Minibinder design against a Myxococcia DUF222 domain-containing protein

Target sequence: MLWSMSDDTSMTREQLDLLANQIAELSLRIDVAKHSLLTNLRIFDAHDGWAGLGFRSTAAWLAWRIDIGTVAAREHVRVAKALGQLSRVDAAFATGKLSYSKVRAITRVATPATEQNFIDVALHATASQIDKLAAAYRRVRVDPSQPAFDQRRFVRRAETPSGMVRIEIQLPPEQRNSVHASWSSSLSTAP

Starting binder, 63 residues: GLLDDRTIQLPNGTVRVRGTLDEDGTYTQTVDAPGNTSEEELNRLELDAVLEAFETVAAIRAQ

The two are predicted to dock like this:
Amino acid sequence: MLWSMSDDTSMTREQLDLLANQIAELSLRIDVAKHSLLTNLRIFDAHDGWAGLGFRSTAAWLAWRIDIGTVAAREHVRVAKALGQLSRVDAAFATGKLSYSKVRAITRVATPATEQNFIDVALHATASQIDKLAAAYRRVRVDPSQPAFDQRRFVRRAETPSGMVRIEIQLPPEQRNSVHASWSSSLSTAP
Amino acid sequence: GLLDDRTIQLPNGTVRVRGTLDEDGTYTQTVDAPGNTSEEELNRLELDAVLEAFETVAAIRAQ
């Protein structure tokens, strides 16, 4: 029975399922430890812990101290600061209910008034879906410091004459895709 | 044109969701909720509507 001969290097479905559970458990532990790291980083930043050591910022110190890229270090500091203002996101992250990837996305758009709604969606969505939600929500928000030149893109609430609350989202047609020369000769993709 | 027109039943009344694509390609989605809808529920409806509107526009553009 040639089909019944096993390869000693292969794994059974049961063995793979056990390994998958171990991977998920370790990922959860890493996320919980990341929360502790960011809590300590927020406190360190608040006390100017980097000052007098030859660094220009908390992020520059962190990139050196734990050997990560400068972009990742800036993101760590941004998220650490945001968690100080988003107590419900912080608590959900601390208990491992939210991955760091989800927390990073939520902290770009959540406010104290909206954070629970983002958490509720994130508990039942993938990290990719939360990234998309955060990006979509950020694109429709009015930024008072920006020029009003894309004022056709918005989300707003108003009371109707009948006493209802209307939530209105408007998305203009997107401008022509920039697949022209820059796509054929460059990796640059500015948002 | 009207692309979506549906209702959602909540304990406090009916929510109506409409999506319209006009001739210049502008997509508008409206969610009409009862006036006594809580702030927390309005926030949830808003987030769902934003995600739905972007997914709808993405699907239209894939045509």

The binder's third strand pairs with a target strand, making backbone hydrogen bonds from binder Y27, Q29, V31 and A33 to target L171, I169, I167 and V165. The binder's helix lies alongside, covering a largely nonpolar patch that includes target L133, A136, Y137 and V155. Binder E39 and E46 form salt bridges with target R157. All structures and outcomes here come from computation, and none has been measured in the lab.

Mutant 1. R44→H + R61→N changes two arginines in the binder's helix: R44 grazes target N117, and R61 rests against target E174. Predicted affinity is essentially unchanged. H44 has no stable contact, while N61 keeps E174 and hydrogen-bonds to the backbone of target V140. Neither arginine seems essential at this stage, and the starting binder remains the best design so far.

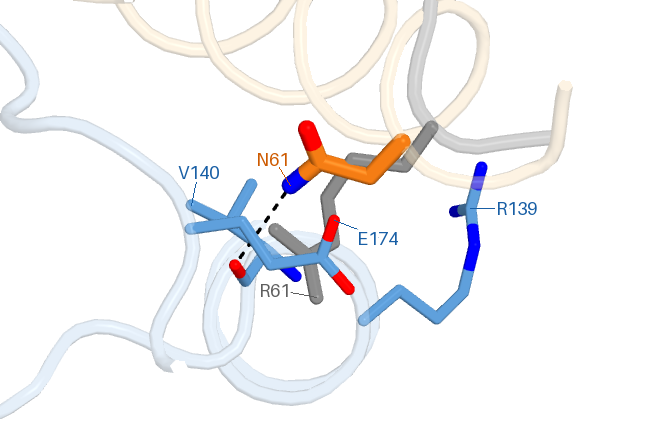
R61→N near target R139, V140 and E174, with the old binder superimposed on the new pose (old side chain gray, new orange, target residues blue). Only one of the repeated predictions is pictured each time, with dashes for its possible hydrogen bonds; only those that persist from model to model count as bonds in the text.

Mutant 2. R61→E reverses the charge of the binder residue beside target E174. The calculation shows no real preference. E61 forms a salt bridge with target R176 instead, so this mixed-charge region may offer a partner for either sign. The swap is not kept.

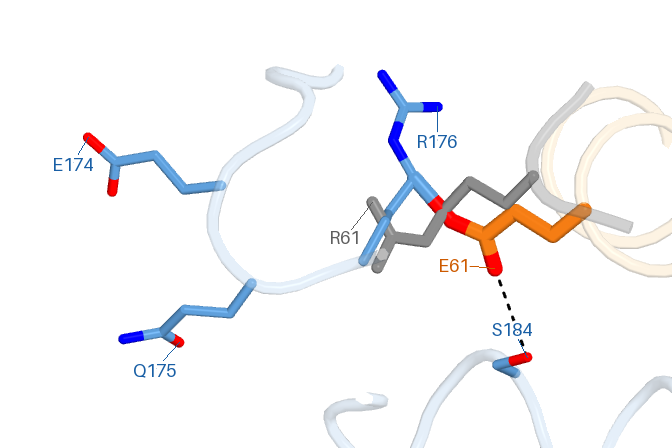
R61→E with target E174, Q175, R176 and S184.

Mutant 3. Y27→V alters a binder strand residue whose backbone pairs with target L171. Predicted affinity decreases, and the tyrosine stays. Valine preserves the backbone bond, binder A53 gains contact with L171, and binder D32 stops packing against target R166. These changes offer no clear explanation, though the ring may help support the binder's own fold.

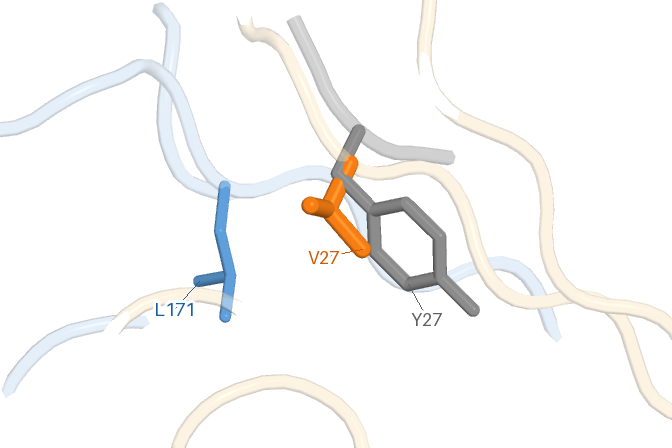
Y27→V beside target L171.

Mutant 4. T26→F + L51→V involves the binder's strand, where T26 touches target Q170, and its helix, where L51 touches target L133. The mutant performs about as well in silico as the starting binder and is not kept. The pose shifts, with F26 spreading across target Q170, P172 and P173 and the shorter V51 meeting target K132. Added contact in one place may offset lost reach in the other.

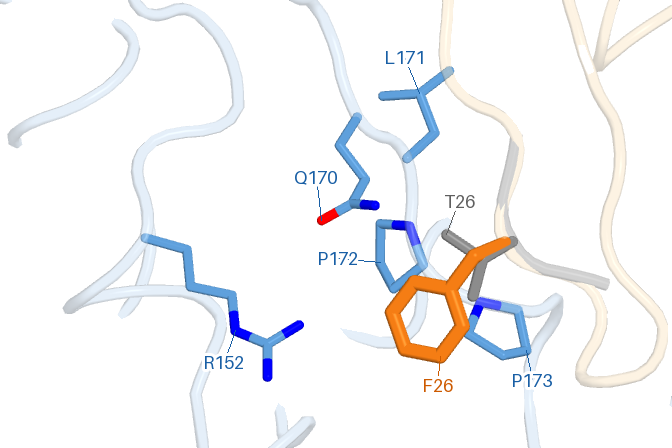
T26→F with target Q170, P172 and P173, the old binder overlaid on the new pose.

Mutant 5. Y27→F + F54→Y removes a hydroxyl from the binder residue paired with target L171 and adds one to F54, which sits against target A136 and L171. The effect on predicted affinity is negligible. F27 keeps the backbone bond, and Y54 additionally reaches target V140 and W183. Retaining both rings may be what makes the pair tolerable, but neither swap is carried forward.

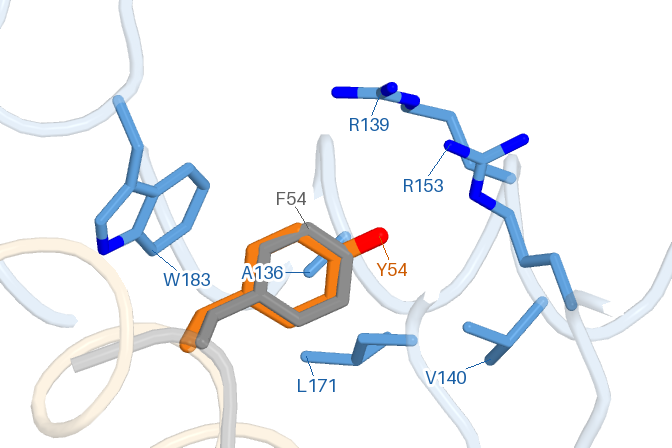
F54→Y among target A136, V140, L171 and W183.

Mutant 6. Q29→M changes a binder strand residue that meets target I169 only through backbone hydrogen bonding. Predicted affinity increases, making this the best design so far. M29 keeps the pairing and also packs its side chain against I169. A flexible nonpolar chain probably suits that isoleucine better than a polar amide does.

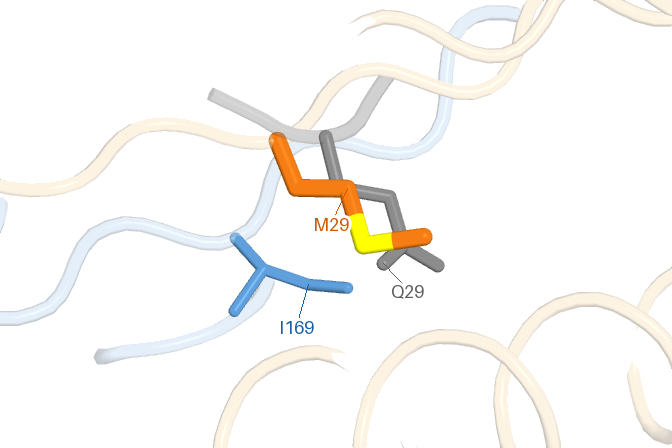
Q29→M next to target I169.

Mutant 7. A33→F + E55→D alters the binder loop residue whose backbone bonds to target V165 and shortens a helix glutamate that now forms a salt bridge with target R139. The calculation strongly disfavors the pair, and it is dropped. F33 keeps the bond and reaches target I167, while D55 has no lasting contact. Crowding by the ring or the lost salt bridge could contribute, but the two effects cannot be separated.

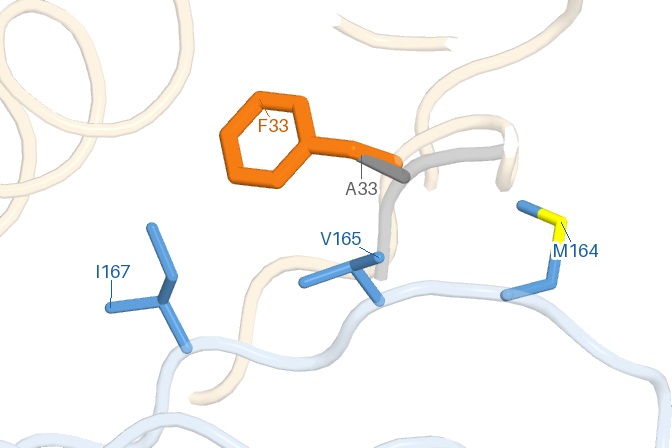
A33→F with target M164, V165 and I167, the old binder superimposed on the new pose.

Mutant 8. A53→W + F54→H changes neighbors in the binder's helix. A53 touches target I169, and F54 now nestles among target L133, A136, Y137, F154 and L171. This mutant underperforms badly in silico and is set aside. W53 contacts I169 and L171, but H54 touches only target K132, and binder M29 and V57 lose their packing on I169 and L171. Tryptophan may wedge the surfaces apart, and the more polar histidine likely fills the pocket poorly.

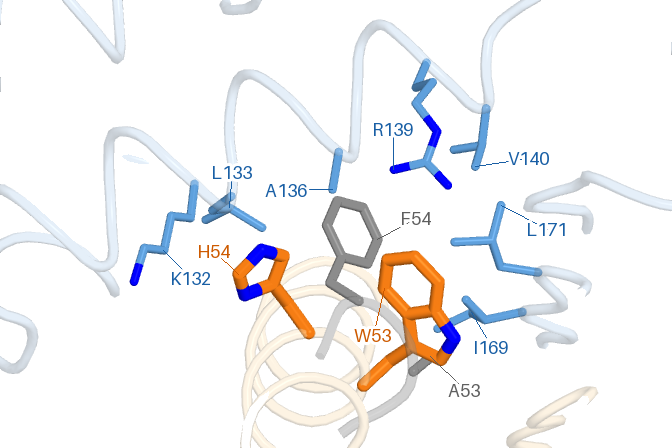
A53→W + F54→H with target K132, L133, A136, I169 and L171.

Mutant 9. D32→E + A33→P lies at the end of the binder's pairing strand, where D32 forms a salt bridge with target R166 and A33 bonds to the backbone of target V165. The pair is expected to help, and both swaps join M29 in the best design so far. E32 retains the salt bridge. P33, lacking an amide hydrogen, gives up the backbone bond and only brushes target M164 and V165, while binder V50 gains contact with target F154. Proline may stiffen the loop, or glutamate may reach R166 more comfortably.

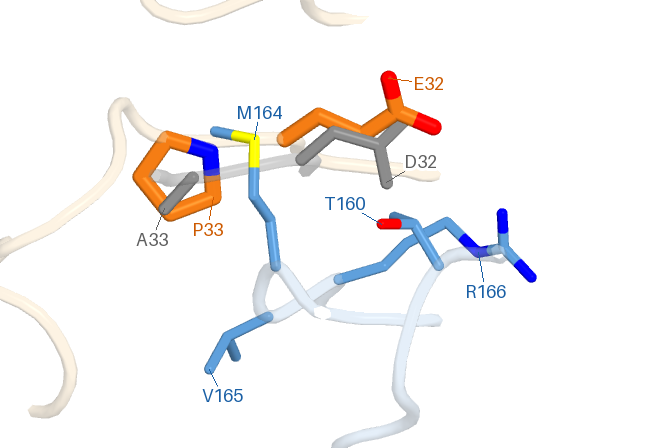
D32→E + A33→P with target T160, M164, V165 and R166.

Mutant 10. G25→I + N43→Y enlarges two binder residues. G25 skims target L171, P172 and P173, and N43 hydrogen-bonds to target H124 and R157. Predicted affinity decreases sharply, so neither swap is kept. The complex cannot be modelled with confidence, leaving the new contacts unknown. Isoleucine might strain a backbone shape that suits glycine, or tyrosine might be too large for the polar site.

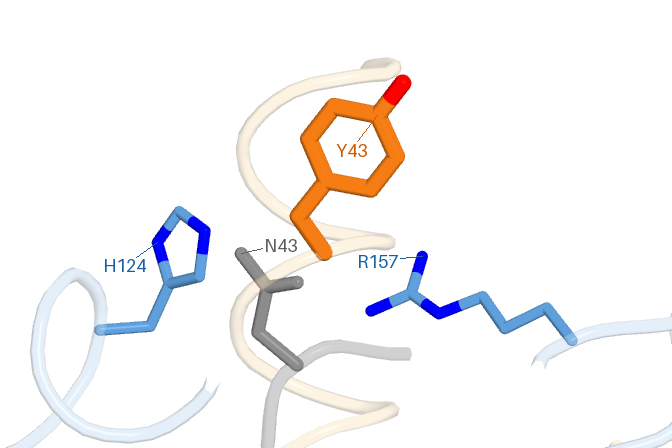
N43→Y with target H124 and R157, the mutant placed on the earlier design's pose.

Mutant 11. M29→W + R61→D replaces the binder methionine on target I169 and an arginine that now has several partners. R61 hydrogen-bonds to the backbone of target V140 and P172 and lies against target V140, P173 and E174. The pair is expected to hurt considerably and is discarded. W29 still packs on I169, but D61 makes only glancing contact with V140 and E174. Aspartate cannot donate the arginine's side-chain hydrogen bonds, which is a plausible cause, although the tryptophan's bulk may also matter.

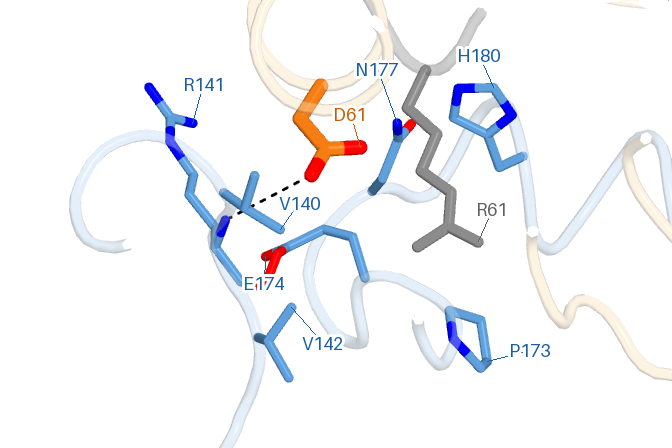
R61→D with target V140, R141, P173 and E174.

Mutant 12. L42→E + L51→S makes two binder helix leucines polar. L42 covers target V165, and L51 lightly touches target K132, L133 and A136. The mutant falls far behind in silico and is not kept. No reliable binding arrangement emerges. Placing a charge beside valine may be costly, and serine offers little nonpolar surface and is a weaker helix former than leucine.

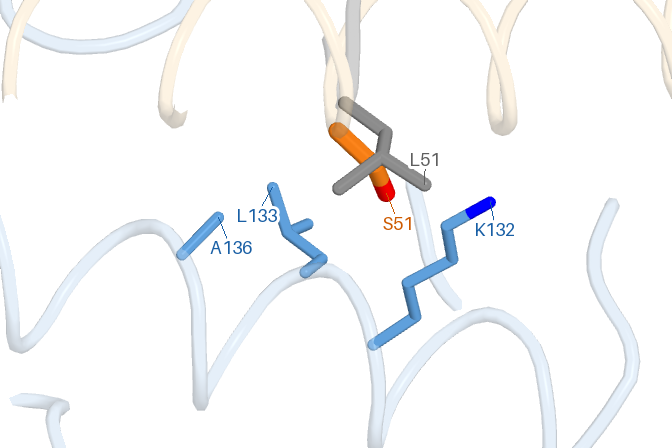
L51→S near target K132, L133 and A136.

Mutant 13. T30→I + L47→A changes a binder strand residue lying against target R166 and a helix residue touching target A125 and Q129. The calculation favors this mutant, which becomes the best design so far. I30 stays on R166, and A47 keeps only A125. Binder D48 and L51 now engage target Q129 and binder V50 reaches target V121, although binder F54 loses target A136 and binder E55 loses its salt bridge to R139. The smaller alanine may let the helix settle closer, and isoleucine may suit the nonpolar stem of R166, but neither swap is tested alone.

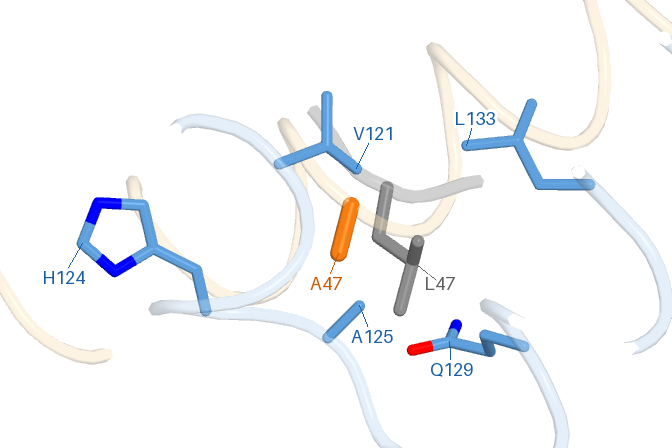
L47→A among target V121, H124, A125, Q129 and L133.

Mutant 14. Y27→F + R61→E combines swaps from mutants 5 and 2. Binder Y27 pairs with target L171, and binder R61 still bonds to the backbone of target V140 and P172. Predicted affinity drops steeply, and the pair is dropped. F27 adds packing on L171. E61 touches V140 and bonds to the backbone of target R141, but loses the arginine's hydrogen bonds and its contacts with P173 and E174. Both swaps were tolerated in the starting binder, so context seems to matter, perhaps because R61 had fewer contacts to lose then.

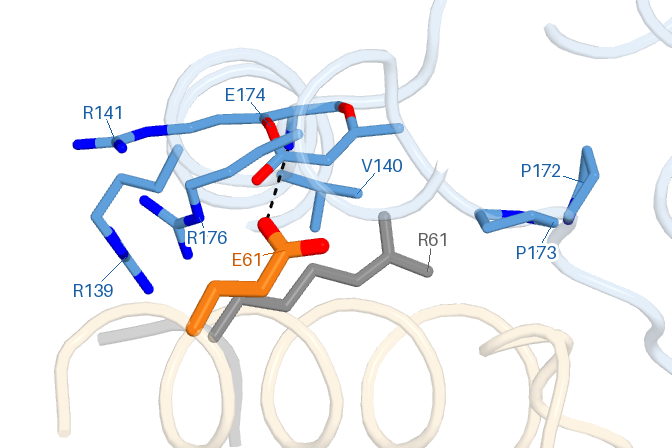
R61→E with target V140, R141, P172, P173 and E174.

Mutant 15. Y27→F + N43→D again changes the binder residue paired with target L171, along with the asparagine that touches target H124 and hydrogen-bonds to target R157. The mutant is heavily disfavored by the calculation and is not kept. F27 maintains the pairing. D43 forms a salt bridge with R157 but trades H124 for target A113, and binder R61 stops packing on target V140. A third acid near R157, beside binder E39 and E46, may be too much charge. However, F27 appears in mutant 14 too and could share the blame.

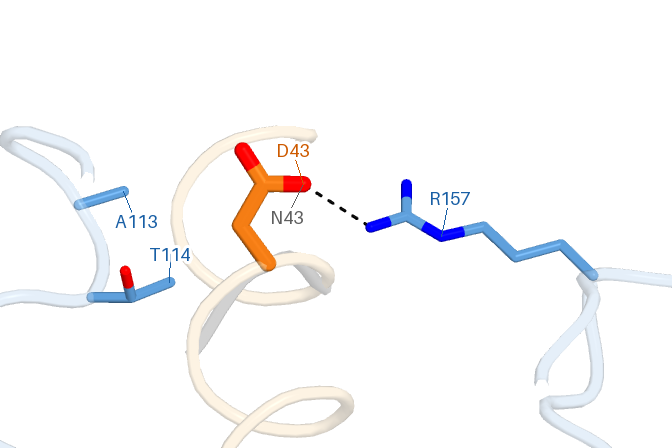
N43→D with target A113, T114 and R157, the old binder overlaid on the new pose.

The best design overall is mutant 13, which carries Q29→M + T30→I + D32→E + A33→P + L47→A. It far outperforms the starting binder in silico, and its interface is modelled with confidence.

Final sequence: GLLDDRTIQLPNGTVRVRGTLDEDGTYTMIVEPPGNTSEEELNRLEADAVLEAFETVAAIRAQ

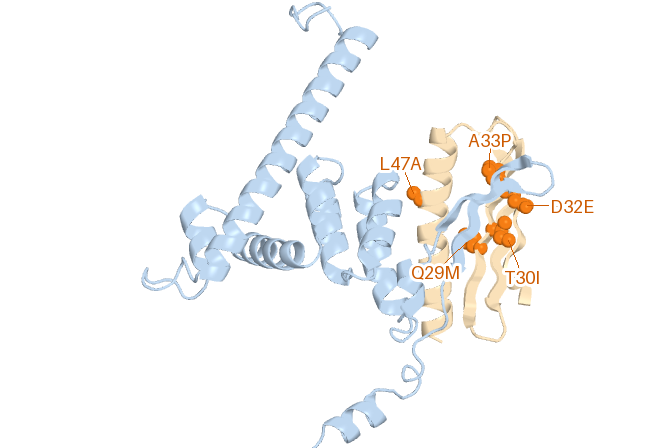
The final complex, with the target pale blue, the binder pale orange and the side chains that differ from the start as orange spheres.

Against this target, the predictions favor a strand that pairs with target I167, I169 and L171 through binder positions 31, 29 and 27. They favor tyrosine at 27, methionine at 29 to cover I169, and isoleucine at 30 and glutamate at 32 along target R166, followed by proline at 33.

On the binder's helix, the favored pattern is nonpolar L42, V50, L51 and V57 around an aromatic ring at 54, with small residues at 47 and 53. Polar contacts border this core: binder E39, E46 and neutral N43 meet target R157, binder D48 meets target Q129, and binder R61 reaches the backbone of target V140 and P172.

The calculation disfavors valine at 27. It also disfavors mutants with bulky residues at 25, 29, 33, 43 or 53, polar replacements at 42, 51 or 54, aspartate at 43 or 55, or an acid at 61 once the arginine has its backbone partners. These latter cautions all rest on paired swaps, so the cost of each one alone is uncertain.